# Designing a minibinder against a Streptomyces deaminase-like protein

The target is an aminodeoxyfutalosine deaminase/imidazolonepropionase-like composite domain-containing protein from Streptomyces.

Target sequence: MLTIHVAEASPETAVLVDADHIAAVGPYDDLVAVRPEARVRRWPGILTPGLLNPYGPELLEGMYHPDPREAEGFGTEPIPGERAQRIFRADPSRRAASARRGVQRLLAHGTVAVAGELRGRAAVDAVRRAGLAVGRRPERLHGGPSFSPSPLILLPGLIPGGPARFAVFDVPDRAGLVRLGPSTCVATVIGGRLVFRQR

Starting binder: SDDDDSDSKGGFTLKQKREMAEKALAELEAVGKASKDKAAEIMKVYREQKAKAKNAKTKKEYRAVFDAIYDYIDELKQ

Predicted starting complex, target first:
Amino acid sequence: MLTIHVAEASPETAVLVDADHIAAVGPYDDLVAVRPEARVRRWPGILTPGLLNPYGPELLEGMYHPDPREAEGFGTEPIPGERAQRIFRADPSRRAASARRGVQRLLAHGTVAVAGELRGRAAVDAVRRAGLAVGRRPERLHGGPSFSPSPLILLPGLIPGGPARFAVFDVPDRAGLVRLGPSTCVATVIGGRLVFRQR
Amino acid sequence: SDDDDSDSKGGFTLKQKREMAEKALAELEAVGKASKDKAAEIMKVYREQKAKAKNAKTKKEYRAVFDAIYDYIDELKQ
């Protein structure tokens, strides 16, 4: 199935998706003219290649992501540091579900790739199952682990023939993405499938 | 939220969000008027979303109108 994704503030960068790969990238009007039979999916804001988060192991293995059903005991926010390690030591079976919840938070921030060496099977499997790419960690990082790292790292441009992997942010331009942050993500696509949508 | 023009530097204004919703409404109206067999159904959805846009007071409410319209147009093509 052919789908053209276009964000309202970035009409020059629409993406024609064929199954799980990019068939074409360019102005929306050009893509519609060449493939008028394609479905059209419109988004607010801007369409981008998506983000690399350089803190894969820190976010997925160094933090416990609580089960919402246990919020009275653990709260709802990621638990870092030694407390996370005590939780995992007390119940190692929590690692797999915690990693999956961490990946869901990455997807909700328009993250389509992670970097850093994952040490455990739980995080490796969660990343692989979600279809996240594995990228290279920058030599210098600022601040600590975050789902909104500084600086934001956009992946290289969308490439015809490449995987259908991108993110849409409800901001007028990339400067707005930098100022307001990746929590403005409204859609994340991996493998041509919508893996996150903000309602 | 009623913080339309002061909503953080780098974001859309309330006016911009309203204009996007109004553009979506114009497209839905055109789709409805061009439809040979679903015009009445489509125009009913159009009137519902137009009423929501008229009553909208926040960027989130205008965005909801935008999203509902384009979700519906996508469903019509299936």
């Amino acid at each position: 199935m052919l789908t053209i994704h276009v964000a309202e503030a970035s009409p020059e960068t629409a993406v024609l998706v064929d199954a799980d790969h990019i068939a074409a990238v360019g102005p929306y009007d050009d893509l519609v003219a060449v493939r008028p039979e394609a479905r059209v999916r419109r988004w607010p804001g801007i369409l981008t290649p998506g983000l690399l988060n350089p803190y894969g192991p820190e976010l997925l293995e160094g933090m416990y992501h609580p089960d919402p059903r246990e919020a009275e005991g653990f709260g709802t926010e990621p638990i870092p540091g030694e407390r996370a390690q005590r939780i995992f030591r007390a119940d190692p079976s929590r690692r797999a579900a915690s990693a999956r919840r961490g990946v869901q938070r990455l997807l909700a921030h328009g993250t389509v790739a992670v970097a850093g060496e994952l040490r455990g099977r739980a995080a490796v499997d969660a990343v692989r199952r979600a279809g996240l790419a594995v990228g290279r960690r920058p030599e210098r990082l600022h601040g600590g682990p975050s789902f909104s790292p500084s600086p934001l790292i956009l992946l290289p441009g969308l490439i015809p023939g490449g995987p259908a992997r991108f993110a849409v942010f409800d901001v007028p331009d990339r400067a707005g993405l930098v100022r307001l942050g990746p929590s403005t993500c409204v859609a994340t696509v991996i493998g041509g499938r919508l893996v996150f949508r903000q309602r | 939220s009623d913080d339309d023009d002061s909503d953080s530097k780098g974001g859309f204004t309330l006016k911009q969000k309203r204009e996007m919703a109004e553009k979506a409404l114009a497209e839905l109206e055109a789709v409805g008027k061009a439809s040979k067999d679903k015009a009445a159904e489509i125009m009913k959805v159009y009137r519902e979303q137009k009423a929501k846009a008229k009553n909208a007071k926040t960027k989130k409410e205008y965005r909801a109108v935008f999203d509902a319209i384009y979700d519906y147009i996508d469903e019509l093509k299936q």

Every structure and every effect on binding described here is a computed prediction rather than a measurement.

## The binder's N-terminal loop and neighboring helices

Problem 1. What happens when the binder receives F12Y, E27K and R63D together?

Solution. It ranks far worse and cannot be placed reliably on the target. Binder F12, in the loop, lay against target A9, G45 and D170–P172. Binder E27 (helix 1) formed a salt bridge with target R42, and R63 (helix 3) with target D170. Both charge reversals could create repulsion, but no edit is isolated.

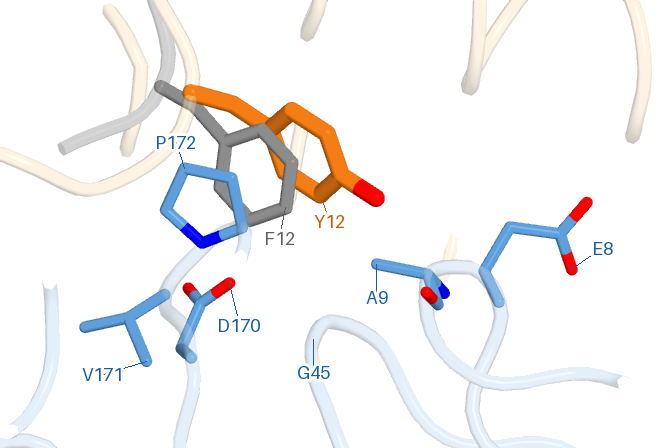
F12Y near target E8, A9, G45 and D170–P172, overlaid on the parent's pose, with the old side chain gray, the new one orange and target residues blue. Here and below, any dashes link polar atoms that lie close in one sampled model; the text counts only contacts that most of the models share.

Problem 2. How do K9D, K17Y and R63N fare together?

Solution. Predicted binding is greatly reduced, and the binder's position becomes uncertain. Binder K9 only grazed the target, whereas K17 (helix 1) and R63 both paired with target D170. Leaving that acid without its positive partners is a plausible cause.

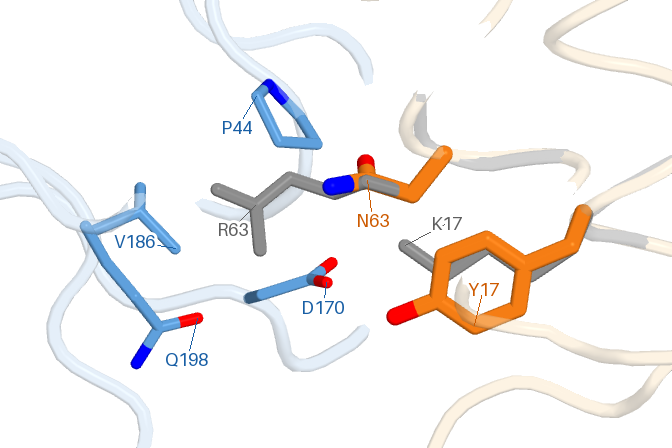
R63N and K17Y, overlaid on the parent's pose, with target P44, D170, V186 and Q198.

Problem 3. Can the loop take a charge through F12R?

Solution. The edit is predicted to be highly damaging. The arginine still meets target V171 and P172 and forms salt bridges with E8 and D170, but binder K23 and R63 lose theirs to those same acids. It seems to displace existing partners while giving up the ring's broad contact.

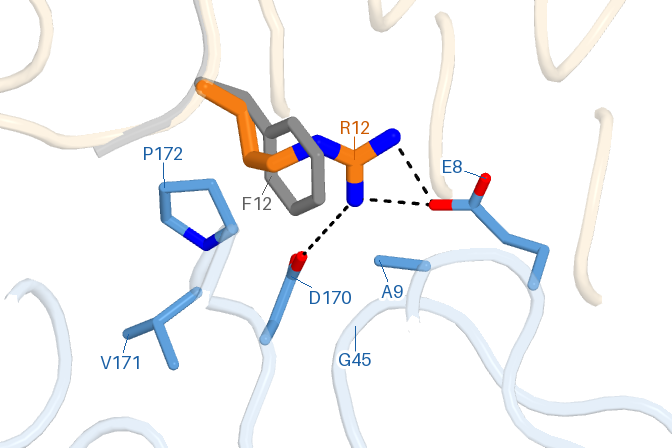
F12R with target E8, A9, G45 and D170–P172.

Problem 4. What does D71W do in helix 3?

Solution. It is predicted to be tolerated, ranking about the same, and the parent sequence keeps D71. Salt bridges with target R41, R197 and R199 give way to contacts with R41, W43, L194 and R197. The large ring's packing may roughly repay the lost charge pairing.

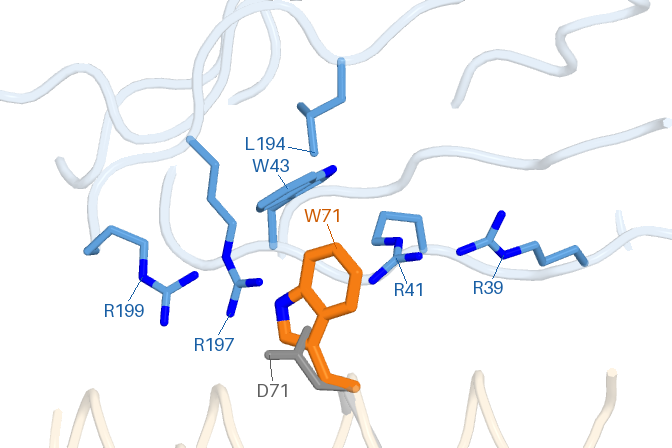
D71W with target R39, R41, W43, L194, R197 and R199.

Problem 5. How does G11K affect the loop?

Solution. Predicted affinity falls. The glycine brushed target P172 and L180. The lysine rests on L180 but brings a positive charge near target R179, suggesting repulsion. Binder R63 also loses its hydrogen bond to the target's Q198 backbone.

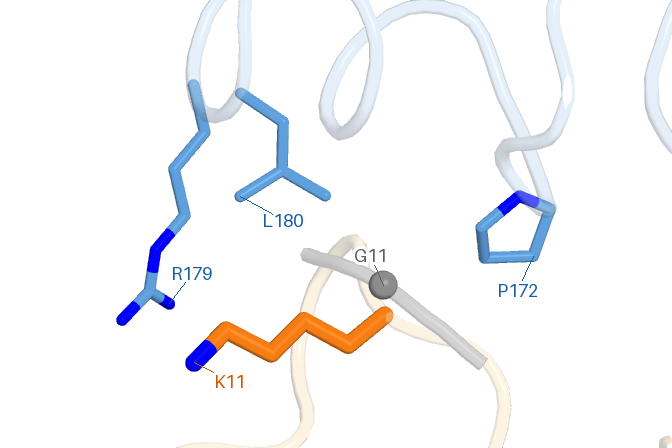
G11K with target P172, R179 and L180.

Problem 6. What about G10D next door?

Solution. The design ranks much worse. The glycine lightly touched target P172, G176, R179 and L180, while the aspartate grazes only L180. The binder moves, separating its R63 from target P44 and its F66 from target E8. The loop may need glycine's smallness or flexibility.

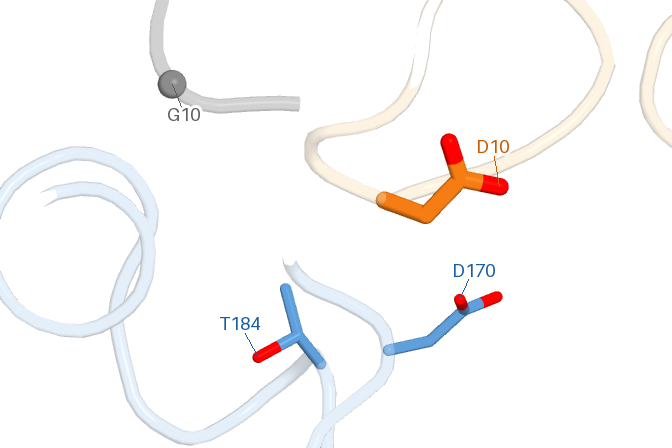
G10D with target D170 and T184, the old binder superimposed on the new pose.

## Helix 3 and the target's R39–P44 stretch

Problem 7. What follows from combining G10P, R63Q and D74T?

Solution. Predicted affinity falls steeply, and no dependable binding arrangement emerges. Proline restricts the binder's loop, glutamine cannot keep the salt bridge to target D170, and threonine cannot keep the one to target R39. Any of these could contribute.

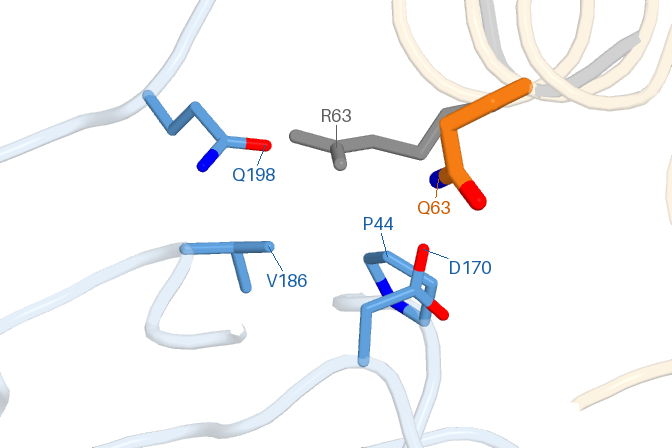
R63Q, overlaid on the parent's pose, with target P44, D170, V186 and Q198.

Problem 8. Can leucine stand in for phenylalanine in F66L?

Solution. The variant ranks far worse, with no trustworthy placement. Binder F66 lay against target E8, W43 and P44. Leucine is also hydrophobic, so the ring's size and flat shape probably matter.

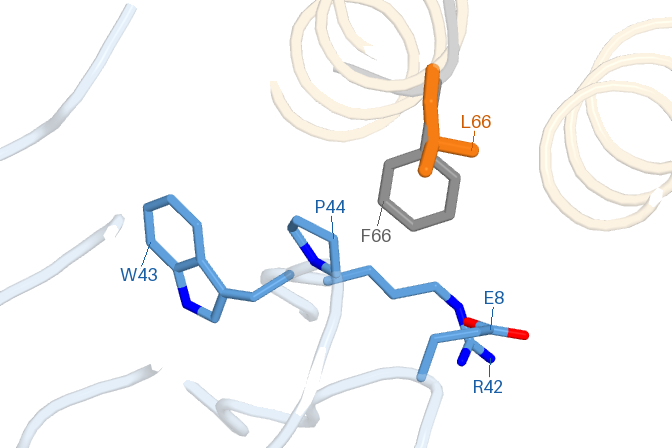
F66L, overlaid on the parent's pose, with target E8, R42, W43 and P44.

Problem 9. What is the effect of D74Y, further along helix 3?

Solution. Predicted binding is improved, and this design becomes the parent sequence. The aspartate touched target R39 and formed a salt bridge with it. The tyrosine lies along R39, V40 and R41, and its backbone hydrogen-bonds to R39.

Binder E75 takes over the salt bridge, and binder K77 gains hydrogen bonds to the backbone of target P36 and A38. Broader coverage of this strand apparently outweighs the loss of binder R63's bond to the target's Q198 backbone.

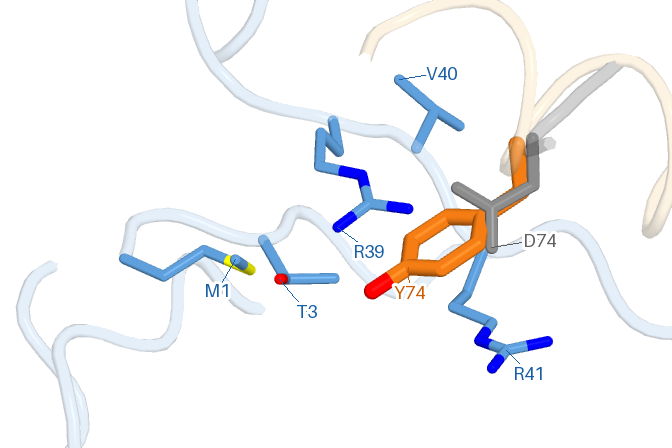
D74Y with target M1, T3 and R39–R41.

Problem 10. How does F66L behave with Y74 present?

Solution. Again it is predicted to be severely damaging, and the complex cannot be modelled with confidence. In this parent, binder F66 covers target E8 and R42–P44. The contacts around binder Y74 apparently cannot substitute for that ring.

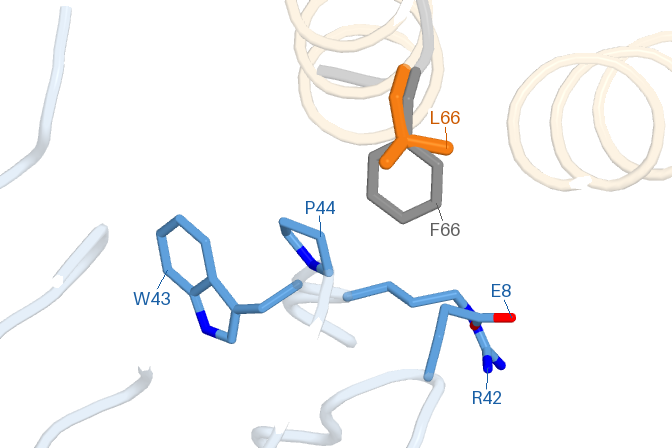
F66L, overlaid on the parent's pose, with target E8 and R42–P44.

## Helix 1, the loop and helix 3

Problem 11. Does G32A in helix 1 matter?

Solution. Predicted binding is essentially unchanged, and the parent sequence keeps G32. Alanine generally suits helices better than glycine, but neither residue makes lasting contact with the target.

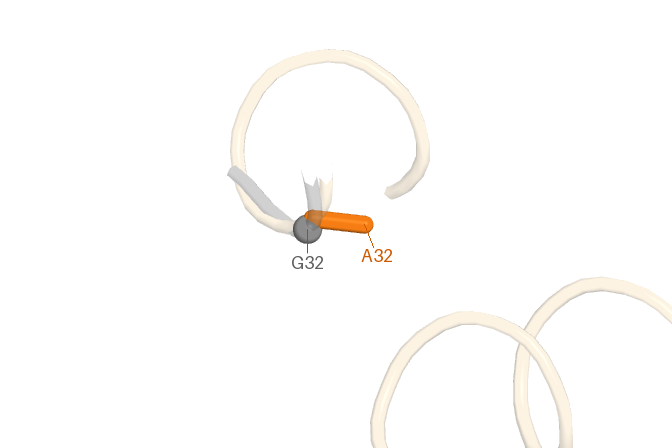
G32A, with no target residue near enough to draw.

Problem 12. What does F12V do to the loop's hold?

Solution. Predicted affinity falls sharply. Valine reaches target V171 and P172 but misses G45 and D170, and binder R63 loses its salt bridge to D170. New contacts from binder M20 and E27 do not compensate. As with F12R, the ring may be needed both to cover this patch and to support R63's position.

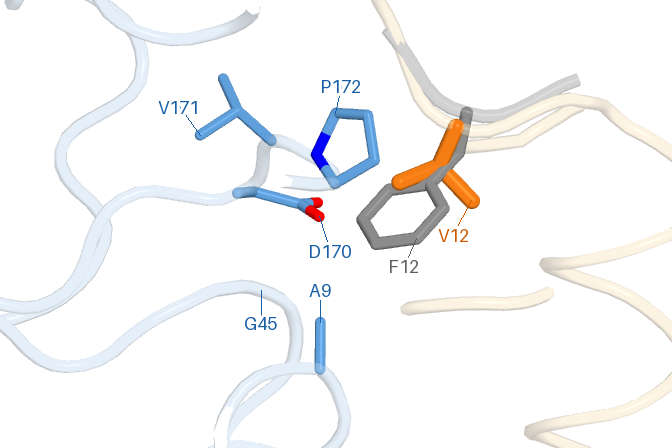
F12V with target A9, G45 and D170–P172.

Problem 13. How do G10V, D67I and Y74L fare as a set?

Solution. They rank far worse. Binder V10 presses against target R179 and L180, and I67 against target P44, both previously faint contacts. Binder L74 still covers target R39–R41 but lacks the backbone hydrogen bond, and the salt bridge from binder E75 to R39 disappears. Losing G10 or Y74 could explain the drop, but their effects are not separated.

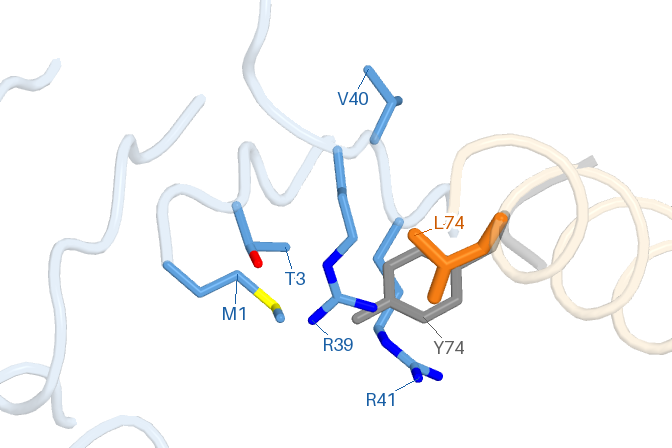
Y74L with target M1, T3 and R39–R41.

Problem 14. What results from K9R, K23V and K77V?

Solution. Predicted binding is strongly reduced, leaving the docking unresolved. Binder K23 (helix 1) paired with target E8, and K77 (helix 3) hydrogen-bonded to the backbone of target P36 and A38. Valine's side chain can do neither job. K9R looks milder, though it is not tested alone.

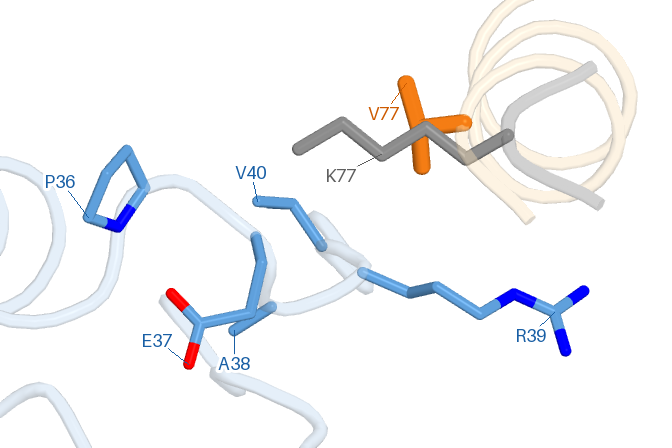
K77V, overlaid on the parent's pose, with target P36–V40.

Problem 15. What results from E27D, D67F and K77Q?

Solution. The combination is predicted to be advantageous and becomes the parent sequence. Binder position 27 only skims target R42, before and after. Binder D67 hardly reached the target, whereas F67 nestles against W43, P44, V186 and Q198. Binder Q77 stays against target R39 and trades hydrogen bonds to the P36 and A38 backbone for one to V40's.

Binder R63 loses its contacts with target V186 and Q198, and binder E75 its salt bridge. The new ring on a largely hydrophobic patch is an appealing explanation, but no variant isolates it.

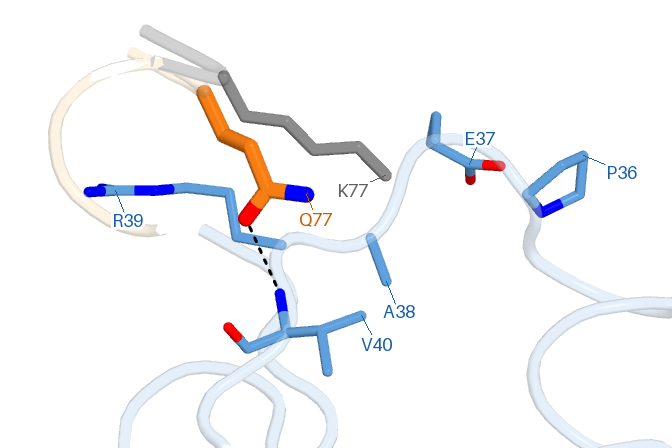
K77Q with target P36–V40.

## The aromatic face of helix 3

Problem 16. What does Y70G change?

Solution. The design ranks worse. Binder Y70 rested against target R42, a contact glycine does not maintain. Aromatic rings pair well with arginine, and glycine may also loosen the helix.

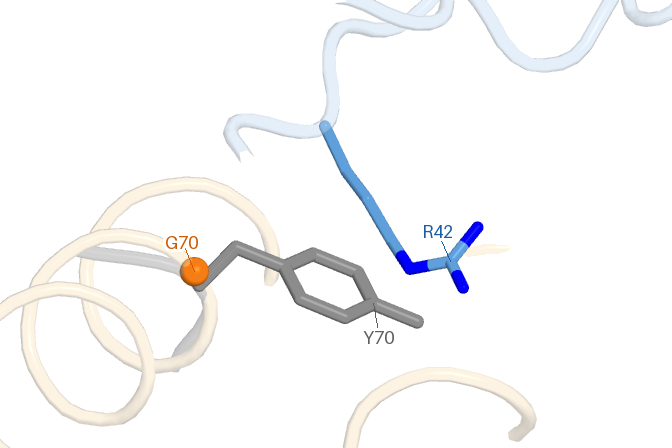
Y70G with target R42.

Problem 17. How does F66D fare?

Solution. Predicted affinity falls. The binder docks differently, and its D66 merely grazes target V134 instead of covering E8 and R42–P44. As with leucine, losing the ring seems to undo the original fit. The contacts do not explain why this drop is smaller.

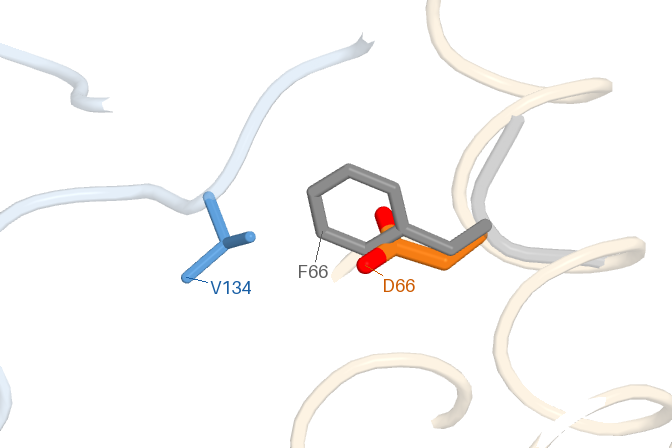
F66D with target V134, the old binder superimposed on the new pose.

## What the target wants from a binder

The best design comes from round 15 and carries E27D, D67F, D74Y and K77Q. It ranks far better than the start, and its interface is predicted with confidence.

Final binder: SDDDDSDSKGGFTLKQKREMAEKALADLEAVGKASKDKAAEIMKVYREQKAKAKNAKTKKEYRAVFFAIYDYIYELQQ

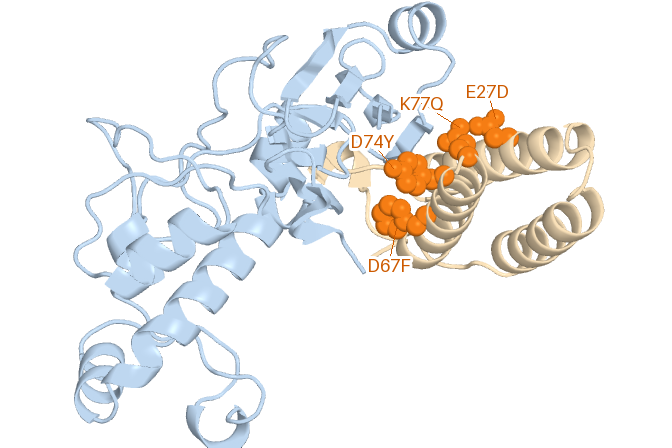
The final complex, with the target pale blue, the binder pale orange and side chains that differ from the start shown as orange spheres.

The predictions favor aromatic rings at the heart of the interface: binder F12 against target G45 and D170–P172, F66 against E8 and R42–P44, Y70 against R42, and Y74 along R39–R41. Binder F67 against target W43, P44 and V186, and a polar Q77 reaching the target's backbone, are supported only as part of a combination.

They also favor keeping binder K17 and R63 beside target D170, and binder K23 beside target E8, although these were changed only alongside other edits. Binder position 71 accepts aspartate or tryptophan, and position 32 glycine or alanine.

The predictions argue against smaller or charged replacements for binder F12 and F66, against stripping the side chain from Y70, and against replacing loop glycines G10 and G11, including with a positive charge near target R179.